Biochemist: How does a nanobody grip a site that mixes greasy side chains, acidic groups and polar backbone? The target is the sulfur relay protein TusB/DsrH from Methylococcales.

Target sequence: MLHLVFQSPIETAILERSDSGDVIVFLENSVLRILQKGALSDSLSRQLTTNRLCVLSDDISVRGIMAEELVKGIEVIDYAELVDLTIKNTVIQSWC

Starting nanobody: EVQLVESGGGLVQAGGSLRLSCVASGIGASLDYMAWYRQPPGNERDWVATILKDELIYADSVKGRFTVSRDNAKNTLYLQMNSLEPEDTATYYCWDIRNSIWGQGTLVTVSS

A model of the two together, with the target as the first chain:
Amino acid sequence: MLHLVFQSPIETAILERSDSGDVIVFLENSVLRILQKGALSDSLSRQLTTNRLCVLSDDISVRGIMAEELVKGIEVIDYAELVDLTIKNTVIQSWC
Amino acid sequence: EVQLVESGGGLVQAGGSLRLSCVASGIGASLDYMAWYRQPPGNERDWVATILKDELIYADSVKGRFTVSRDNAKNTLYLQMNSLEPEDTATYYCWDIRNSIWGQGTLVTVSS
């Protein structure tokens, strides 16, 4: 299953409701919540043991965030990779 | 809530052209994360094209023949289909990725 996280709190509600093997993509303002020094860093690090976590490159670039500022293990993807994920996953949940 | 309504489908001869429309309405409607899919008779739904903000990405089978555009003032997404082939026969759906909403679909039949 693919989770697209645009805005809104991503805390326990989204992270607890994903299953092992689900892919989670952070988009738009949600990218401000995945910083290594942020409040969610421990939760995100735990999630990476069971889930692929991604962020859209354009969304961190326009906000002045460098990849090394993110929680380690979060994958930076481009638009083509995001489209590929939307094609490969028959079930997609968006979180706004 | 967001709703999508496709229109513009119909019967067209091979080599012809057709323009599909997808009108988005409701609170929170936007065209920033949209896709076109199609379902050929008796087959699974196939990806056609995706628009993510300003990026347009097409399936190889439609590249050069199909063009996606949008009119944000009218909240309308378009699919211009040229050089149509019988293999393009399908029900075409627009999909709002951001809001997880599918339209009802519009049938396109391409005769030889």
């Amino acid at each position: 299953m693919l989770h697209l996280v645009f805005q809104s709190p991503i805390e326990t509600a989204i992270l607890e409701r994903s299953d092992s093997g689900d892919v989670i993509v952070f988009l738009e303002n949600s990218v401000l919540r995945i910083l290594q020094k942020g409040a969610l860093s421990d939760s995100l690090s735990r999630q990476l043991t069971t889930n692929r976590l991604c962020v859209l490159s354009d969304d961190i670039s326009v906000r002045g965030i460098m990849a090394e500022e993110l929680v380690k293990g979060i994958e930076v993807i481009d638009y083509a990779e995001l489209v590929d994920l939307t094609i490969k996953n028959t079930v997609i949940q968006s979180w706004c | 809530e967001v709703q999508l309504v496709e229109s513009g489908g119909g019967l067209v001869q091979a080599g012809g052209s057709l323009r599909l429309s997808c009108v988005a309405s409701g609170i929170g409607a936007s065209l920033d994360y949209m896709a076109w899919y199609r379902q050929p008779p008796g087959n699974e739904r196939d990806w056609v094209a995706t628009i993510l903000k300003d990026e347009l990405i097409y399936a190889d089978s439609v590249k050069g023949r199909f063009t996606v555009s949008r009119d944000n003032a009218k909240n309308t997404l378009y699919l211009q289909m040229n050089s149509l082939e019988p293999e393009d026969t399908a029900t075409y759906y627009c999909w709002d990725i951001r809001n997880s909403i599918w339209g009802q679909g519009t049938l396109v039949t391409v005769s030889s």

Structural biologist: All structures and binding outcomes here are computed, not measured. Numbering runs sequentially along each chain, without an antibody scheme. Initially, CDR1 faces target Phe6 and Glu28, CDR2 covers the helix bearing Tyr79 and Val83, and CDR3 meets the strand carrying Ile92 and Ser94.

Biochemist: What do Y33R in CDR1 and K53L in CDR2 do in the first round?

Structural biologist: Predicted affinity falls sharply. Tyr33 originally contacts target Phe6 and hydrogen-bonds to Glu28, while Lys53 pairs with Asp59. Losing these may matter, but the variant cannot be placed reliably.

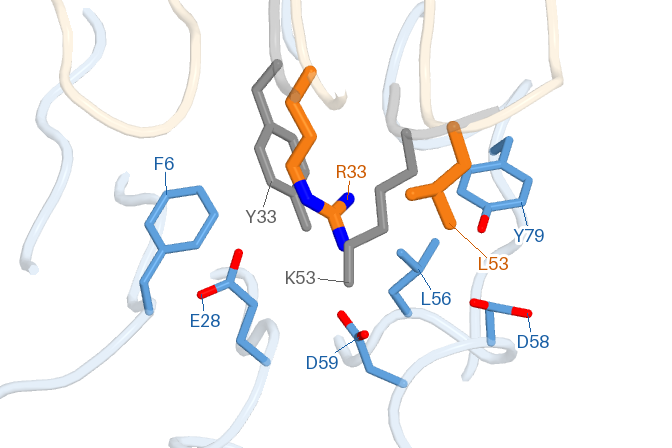
Y33R and K53L near target Phe6, Glu28 and Asp59, with old side chains gray, new ones orange and target residues blue. These views use one predicted model apiece and draw its polar contacts as dashes; some don't hold up in repeat predictions, and the text doesn't count them.

Biochemist: And Y33F with R98G in CDR3?

Structural biologist: The pair is predicted to bind far more weakly. Phe33 keeps the packing but loses the hydrogen bond. Gly98 gives up arginine's salt bridge to target Glu28 and only grazes Phe6.

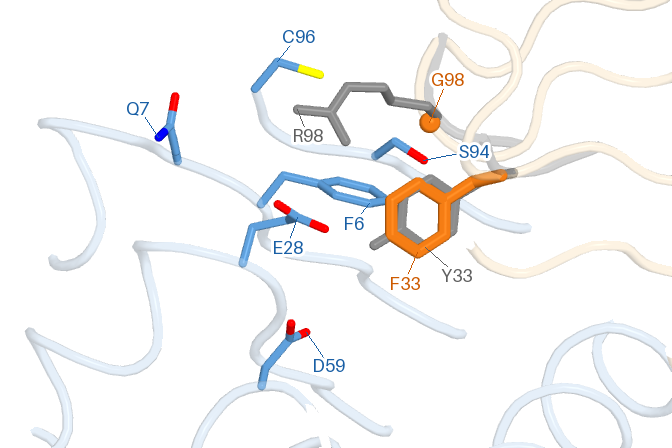
R98G and Y33F beside target Phe6 and Glu28.

Biochemist: Suppose Y33F comes with R98Y?

Structural biologist: Predicted affinity is about level with the start, which remains the current lead. Tyr98 rests against target Phe6 and Cys96. Only position 98 differs from the previous round, suggesting that packing there is valuable even without a salt bridge.

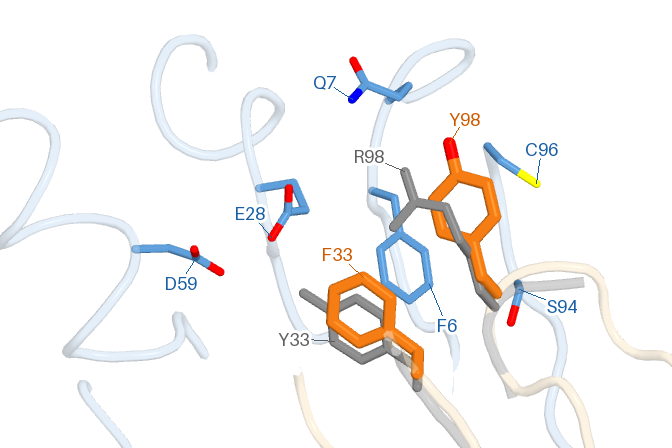
R98Y and Y33F near target Phe6, Glu28 and Cys96.

Biochemist: What about S30I in CDR1 and I97M in CDR3?

Structural biologist: Predicted affinity rises, making this the current lead. Met97 keeps the backbone hydrogen bond to target Ser94 and reaches Leu4 and Thr86, while binder Trp95 also gains Thr86. Position 30 has no lasting contact either way, so methionine's reach is a plausible, though unisolated, cause.

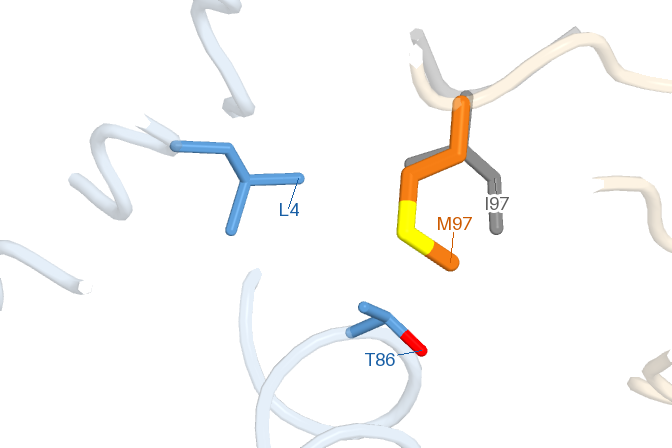
I97M with target Leu4 and Thr86.

Biochemist: Next, Y33R with T50V and I57M in CDR2?

Structural biologist: That is predicted to bind much more weakly. In the current lead, Tyr33 meets target Phe6, Thr50 meets Val83, and Ile57 spans Tyr79 and Val83. With no dependable model of the variant, blame cannot be assigned.

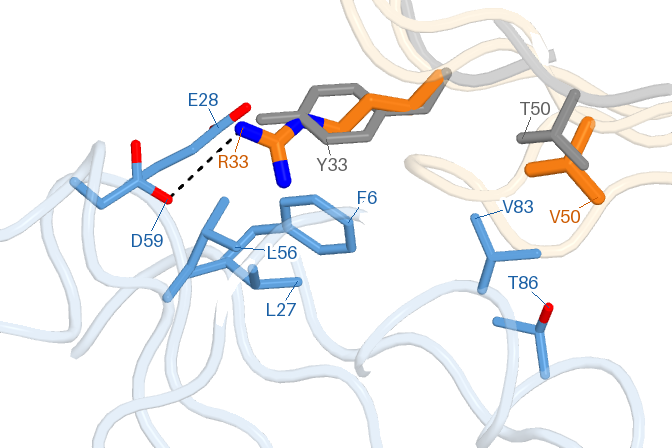
Y33R and T50V near target Phe6, Glu28 and Val83.

Biochemist: How do E55T in CDR2 and W95F in CDR3 fare?

Structural biologist: Predicted affinity falls steeply. Glu55 lies against target Tyr79, and Trp95 against Thr86 and Ile92. Smaller replacements might cover less surface, but their placement is uncertain.

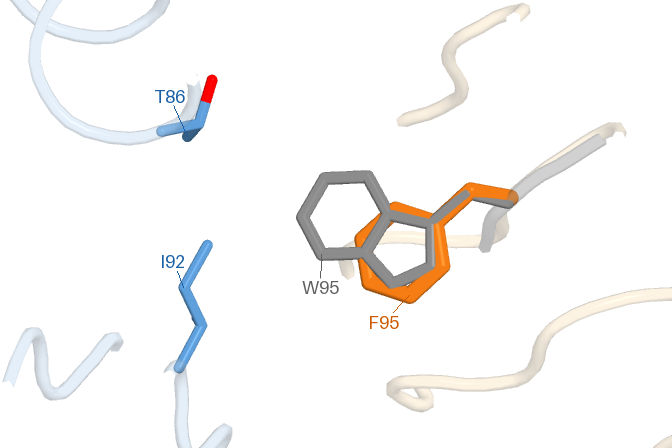
W95F, overlaid on the earlier design's pose, beside target Thr86 and Ile92.

Biochemist: And Y33P with S100K in CDR3?

Structural biologist: There is a large fall in predicted affinity. The edits remove the ring touching target Phe6 and the hydroxyl bonded to Ser94. Proline might also distort CDR1, though no trustworthy complex emerges.

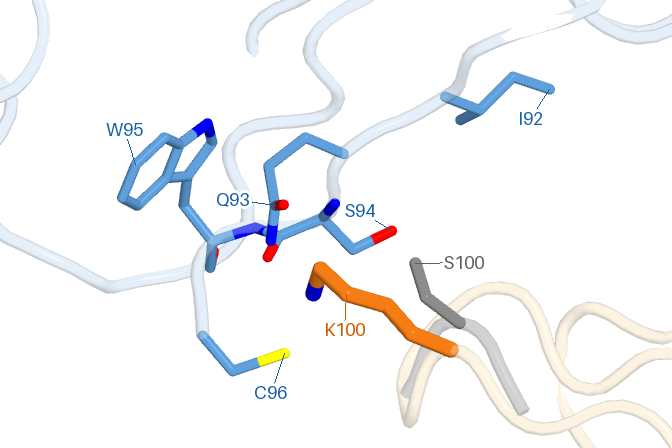
S100K, superimposed on the earlier design's pose, near target Ile92, Gln93 and Ser94.

Biochemist: What follows from K53R, M97V and R98N?

Structural biologist: The trio is predicted to bind far more weakly. It alters the residues forming salt bridges with target Asp59 and Glu28 and shortens the one reaching Leu4. The new contacts are unresolved.

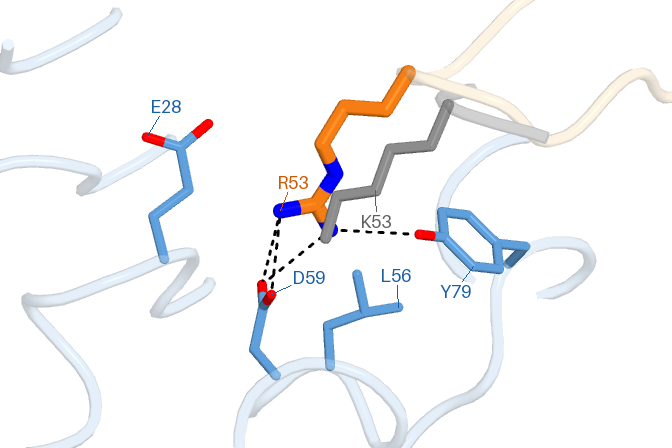
K53R among target Glu28, Asp59 and Tyr79.

Biochemist: Take L52I and I57W in CDR2, plus S100A.

Structural biologist: This is predicted to bind more tightly, and all three carry forward. Trp57 adds target Ala80 to Tyr79 and Val83, while Ile52 keeps Tyr79 and trades Val83 for Leu82. Broader helix coverage may outweigh the losses: Ser100's hydrogen bond, Lys53's salt bridge, and some packing by binder Trp47 and Glu55.

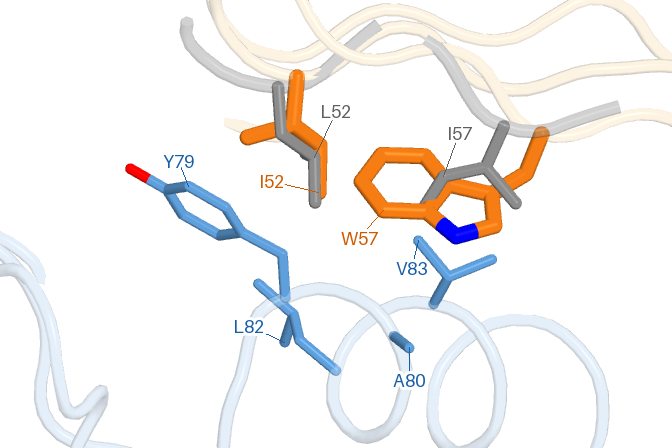
I57W and L52I against target Tyr79, Ala80, Leu82 and Val83.

Biochemist: Then Y33V and I52P?

Structural biologist: Predicted affinity falls a long way. Tyr33 now touches target Phe6 and Leu27, and Ile52 touches Tyr79 and Leu82. Valine's shorter reach or proline's rigidity could disrupt that, but no reliable arrangement shows how.

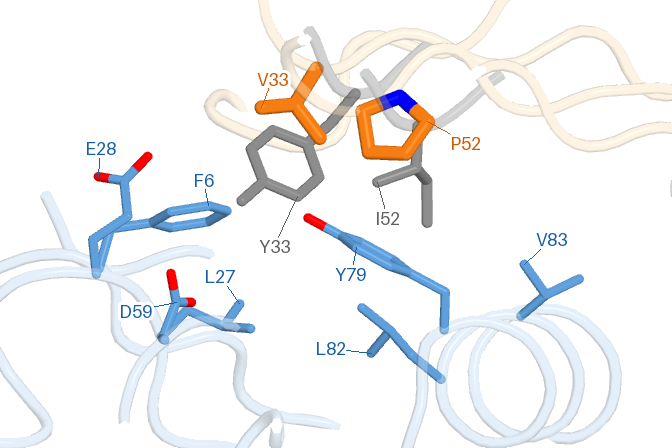
Y33V and I52P near target Phe6, Leu27, Tyr79 and Leu82.

Biochemist: What happens with Y33D and R98K?

Structural biologist: The variant is predicted to bind more weakly. Lys98 preserves the contacts with target Phe6 and Glu28 and adds Cys96. However, Asp33 loses tyrosine's packing and Met97 leaves target Thr86, which may explain the decline.

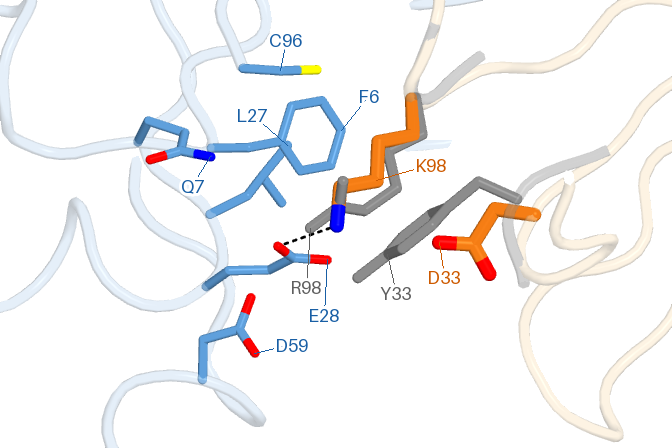
R98K and Y33D around target Phe6, Leu27 and Glu28.

Biochemist: And W95F alongside M97S?

Structural biologist: Predicted affinity falls. Phe95 still meets target Ile92, and Ser97 retains the backbone bond to Ser94. Methionine's packing against Leu4 and Thr86 disappears, suggesting that the side chain matters too.

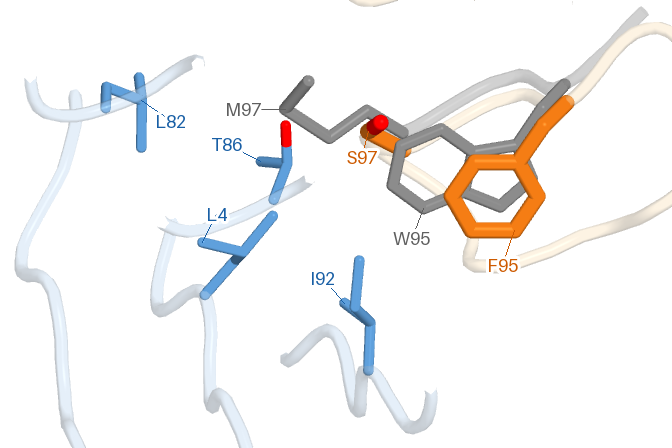
M97S and W95F near target Leu4, Thr86 and Ile92.

Biochemist: How about Y33E with I52F?

Structural biologist: Predicted affinity is essentially unchanged, so the current lead stays. Glu33 sits near the like charge of target Glu28, and Met97 loses Thr86. Possibly compensating, Phe52 adds target Leu56, and framework Tyr37 hydrogen-bonds to Thr86's backbone.

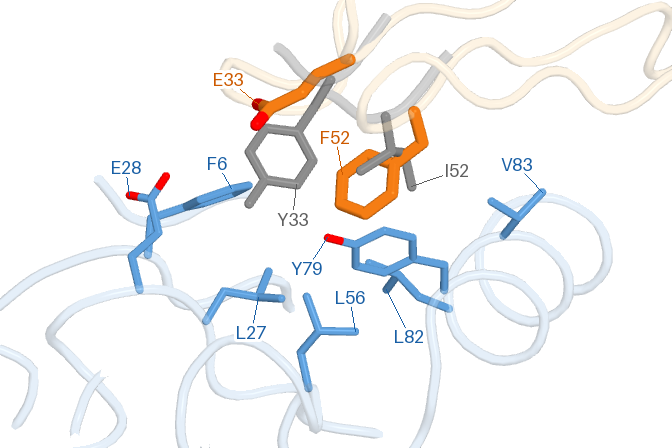
I52F and Y33E with target Glu28, Leu56, Tyr79 and Leu82.

Biochemist: What of L56D in the binder's CDR2, with A100N?

Structural biologist: It is predicted to bind more tightly and becomes the current lead. Where Ala100 merely brushes target Ser94, Asn100 hydrogen-bonds to Ile92's backbone. Binder position 56 has no stable contact before or after, and Ile52 loses target Leu82. The new bond may help, but the edits are not separated.

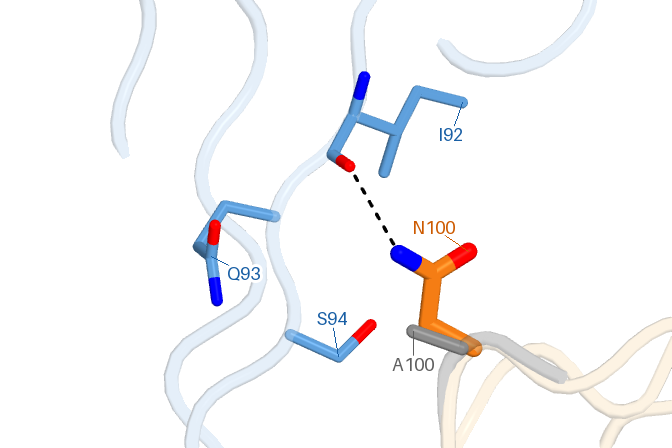
A100N beside target Ile92, Gln93 and Ser94.

Biochemist: And W95L, R98L and N99V, all in CDR3?

Structural biologist: Predicted affinity falls. Leu95 loses target Thr86 and Ile92, Leu98 keeps Phe6 without the Glu28 salt bridge, and position 99 stays marginal. Binder Tyr33 and Met97 also shed contacts. Lys53 picks up target Glu28 and Ile52 regains Leu82, apparently without making up the difference.

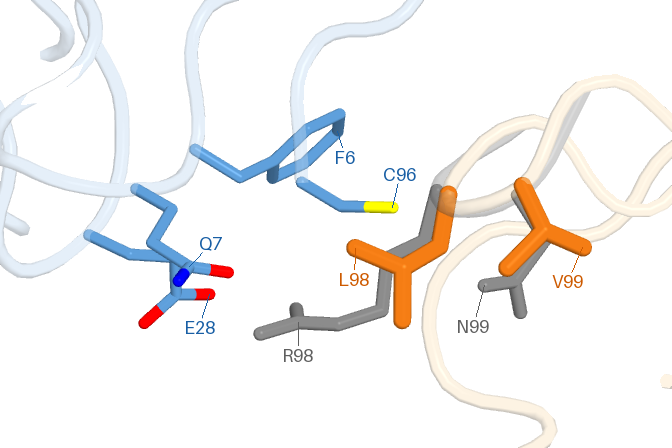
R98L and N99V near target Phe6, Glu28 and Cys96.

Biochemist: What does Y33D do with W57Y?

Structural biologist: Together they are predicted to bind more weakly. Tyr57 touches the same helix residues as tryptophan, whereas Asp33 exchanges ring packing for a position near target Glu28. Lost packing and repulsion may both contribute.

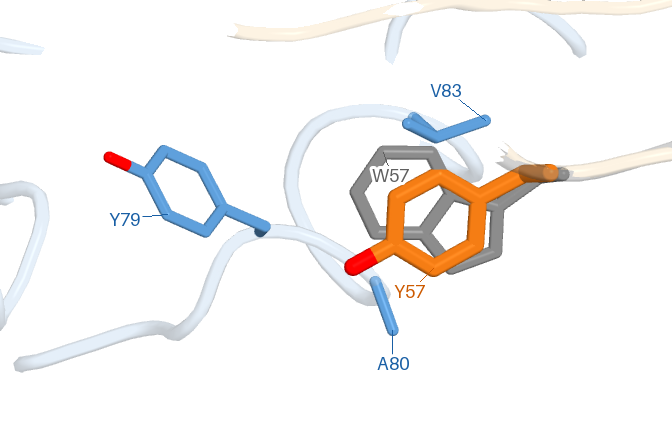
W57Y against target Tyr79, Ala80 and Val83.

Biochemist: And W57M with R98D?

Structural biologist: Predicted affinity falls heavily. The ring covering the target helix goes, and an acid replaces the partner of target Glu28. Repulsion is plausible, but the binding geometry is undetermined.

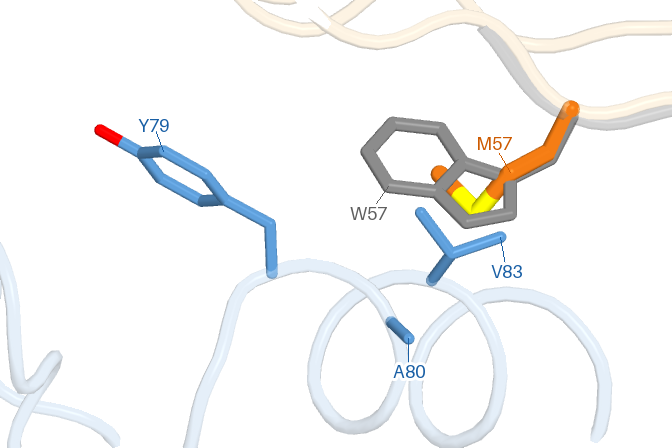
W57M, laid onto the earlier design's pose, near target Tyr79, Ala80 and Val83.

Biochemist: Which design comes out best overall?

Structural biologist: The one carrying S30I, L52I, L56D, I57W, I97M and S100N. It is predicted to bind far more tightly than the start, with a confidently modelled interface.

Final sequence: EVQLVESGGGLVQAGGSLRLSCVASGIGAILDYMAWYRQPPGNERDWVATIIKDEDWYADSVKGRFTVSRDNAKNTLYLQMNSLEPEDTATYYCWDMRNNIWGQGTLVTVSS

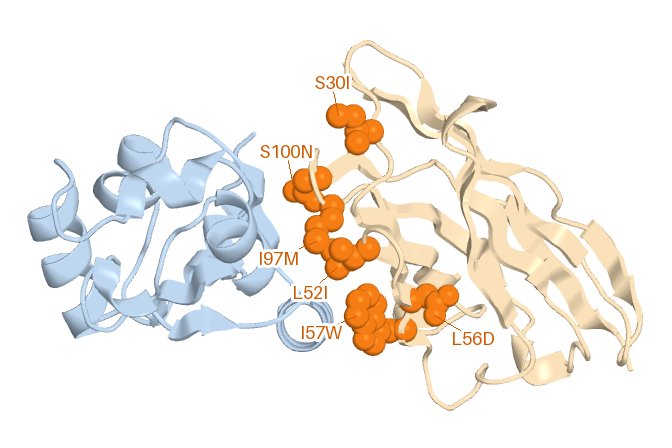
The whole final complex, with the target pale blue, the binder pale orange and side chains differing from the start as orange spheres.

Biochemist: So what does this target want from a binder?

Structural biologist: The predictions favor broad hydrophobic coverage with a few polar anchors, though grouped edits leave individual contributions uncertain. On the target helix, that means a large aromatic like Trp57 over Tyr79, Ala80 and Val83, supported by binder Trp47, Thr50 and a hydrophobic residue at 52. In CDR3, they favor bulky Trp95 against target Thr86 and Ile92, long Met97 reaching Leu4, and hydrogen bonds to the strand from Met97's backbone and Asn100.

Near target Phe6 and Glu28, they favor an aromatic at 33 and a large residue at 98, either arginine for charge pairing or tyrosine for packing. They generally disfavor variants that shrink these side chains, put proline at 33 or 52, or put arginine at 33. Acids at 33 or 98 also look risky: only Glu33, accompanied by Phe52, holds predicted affinity steady.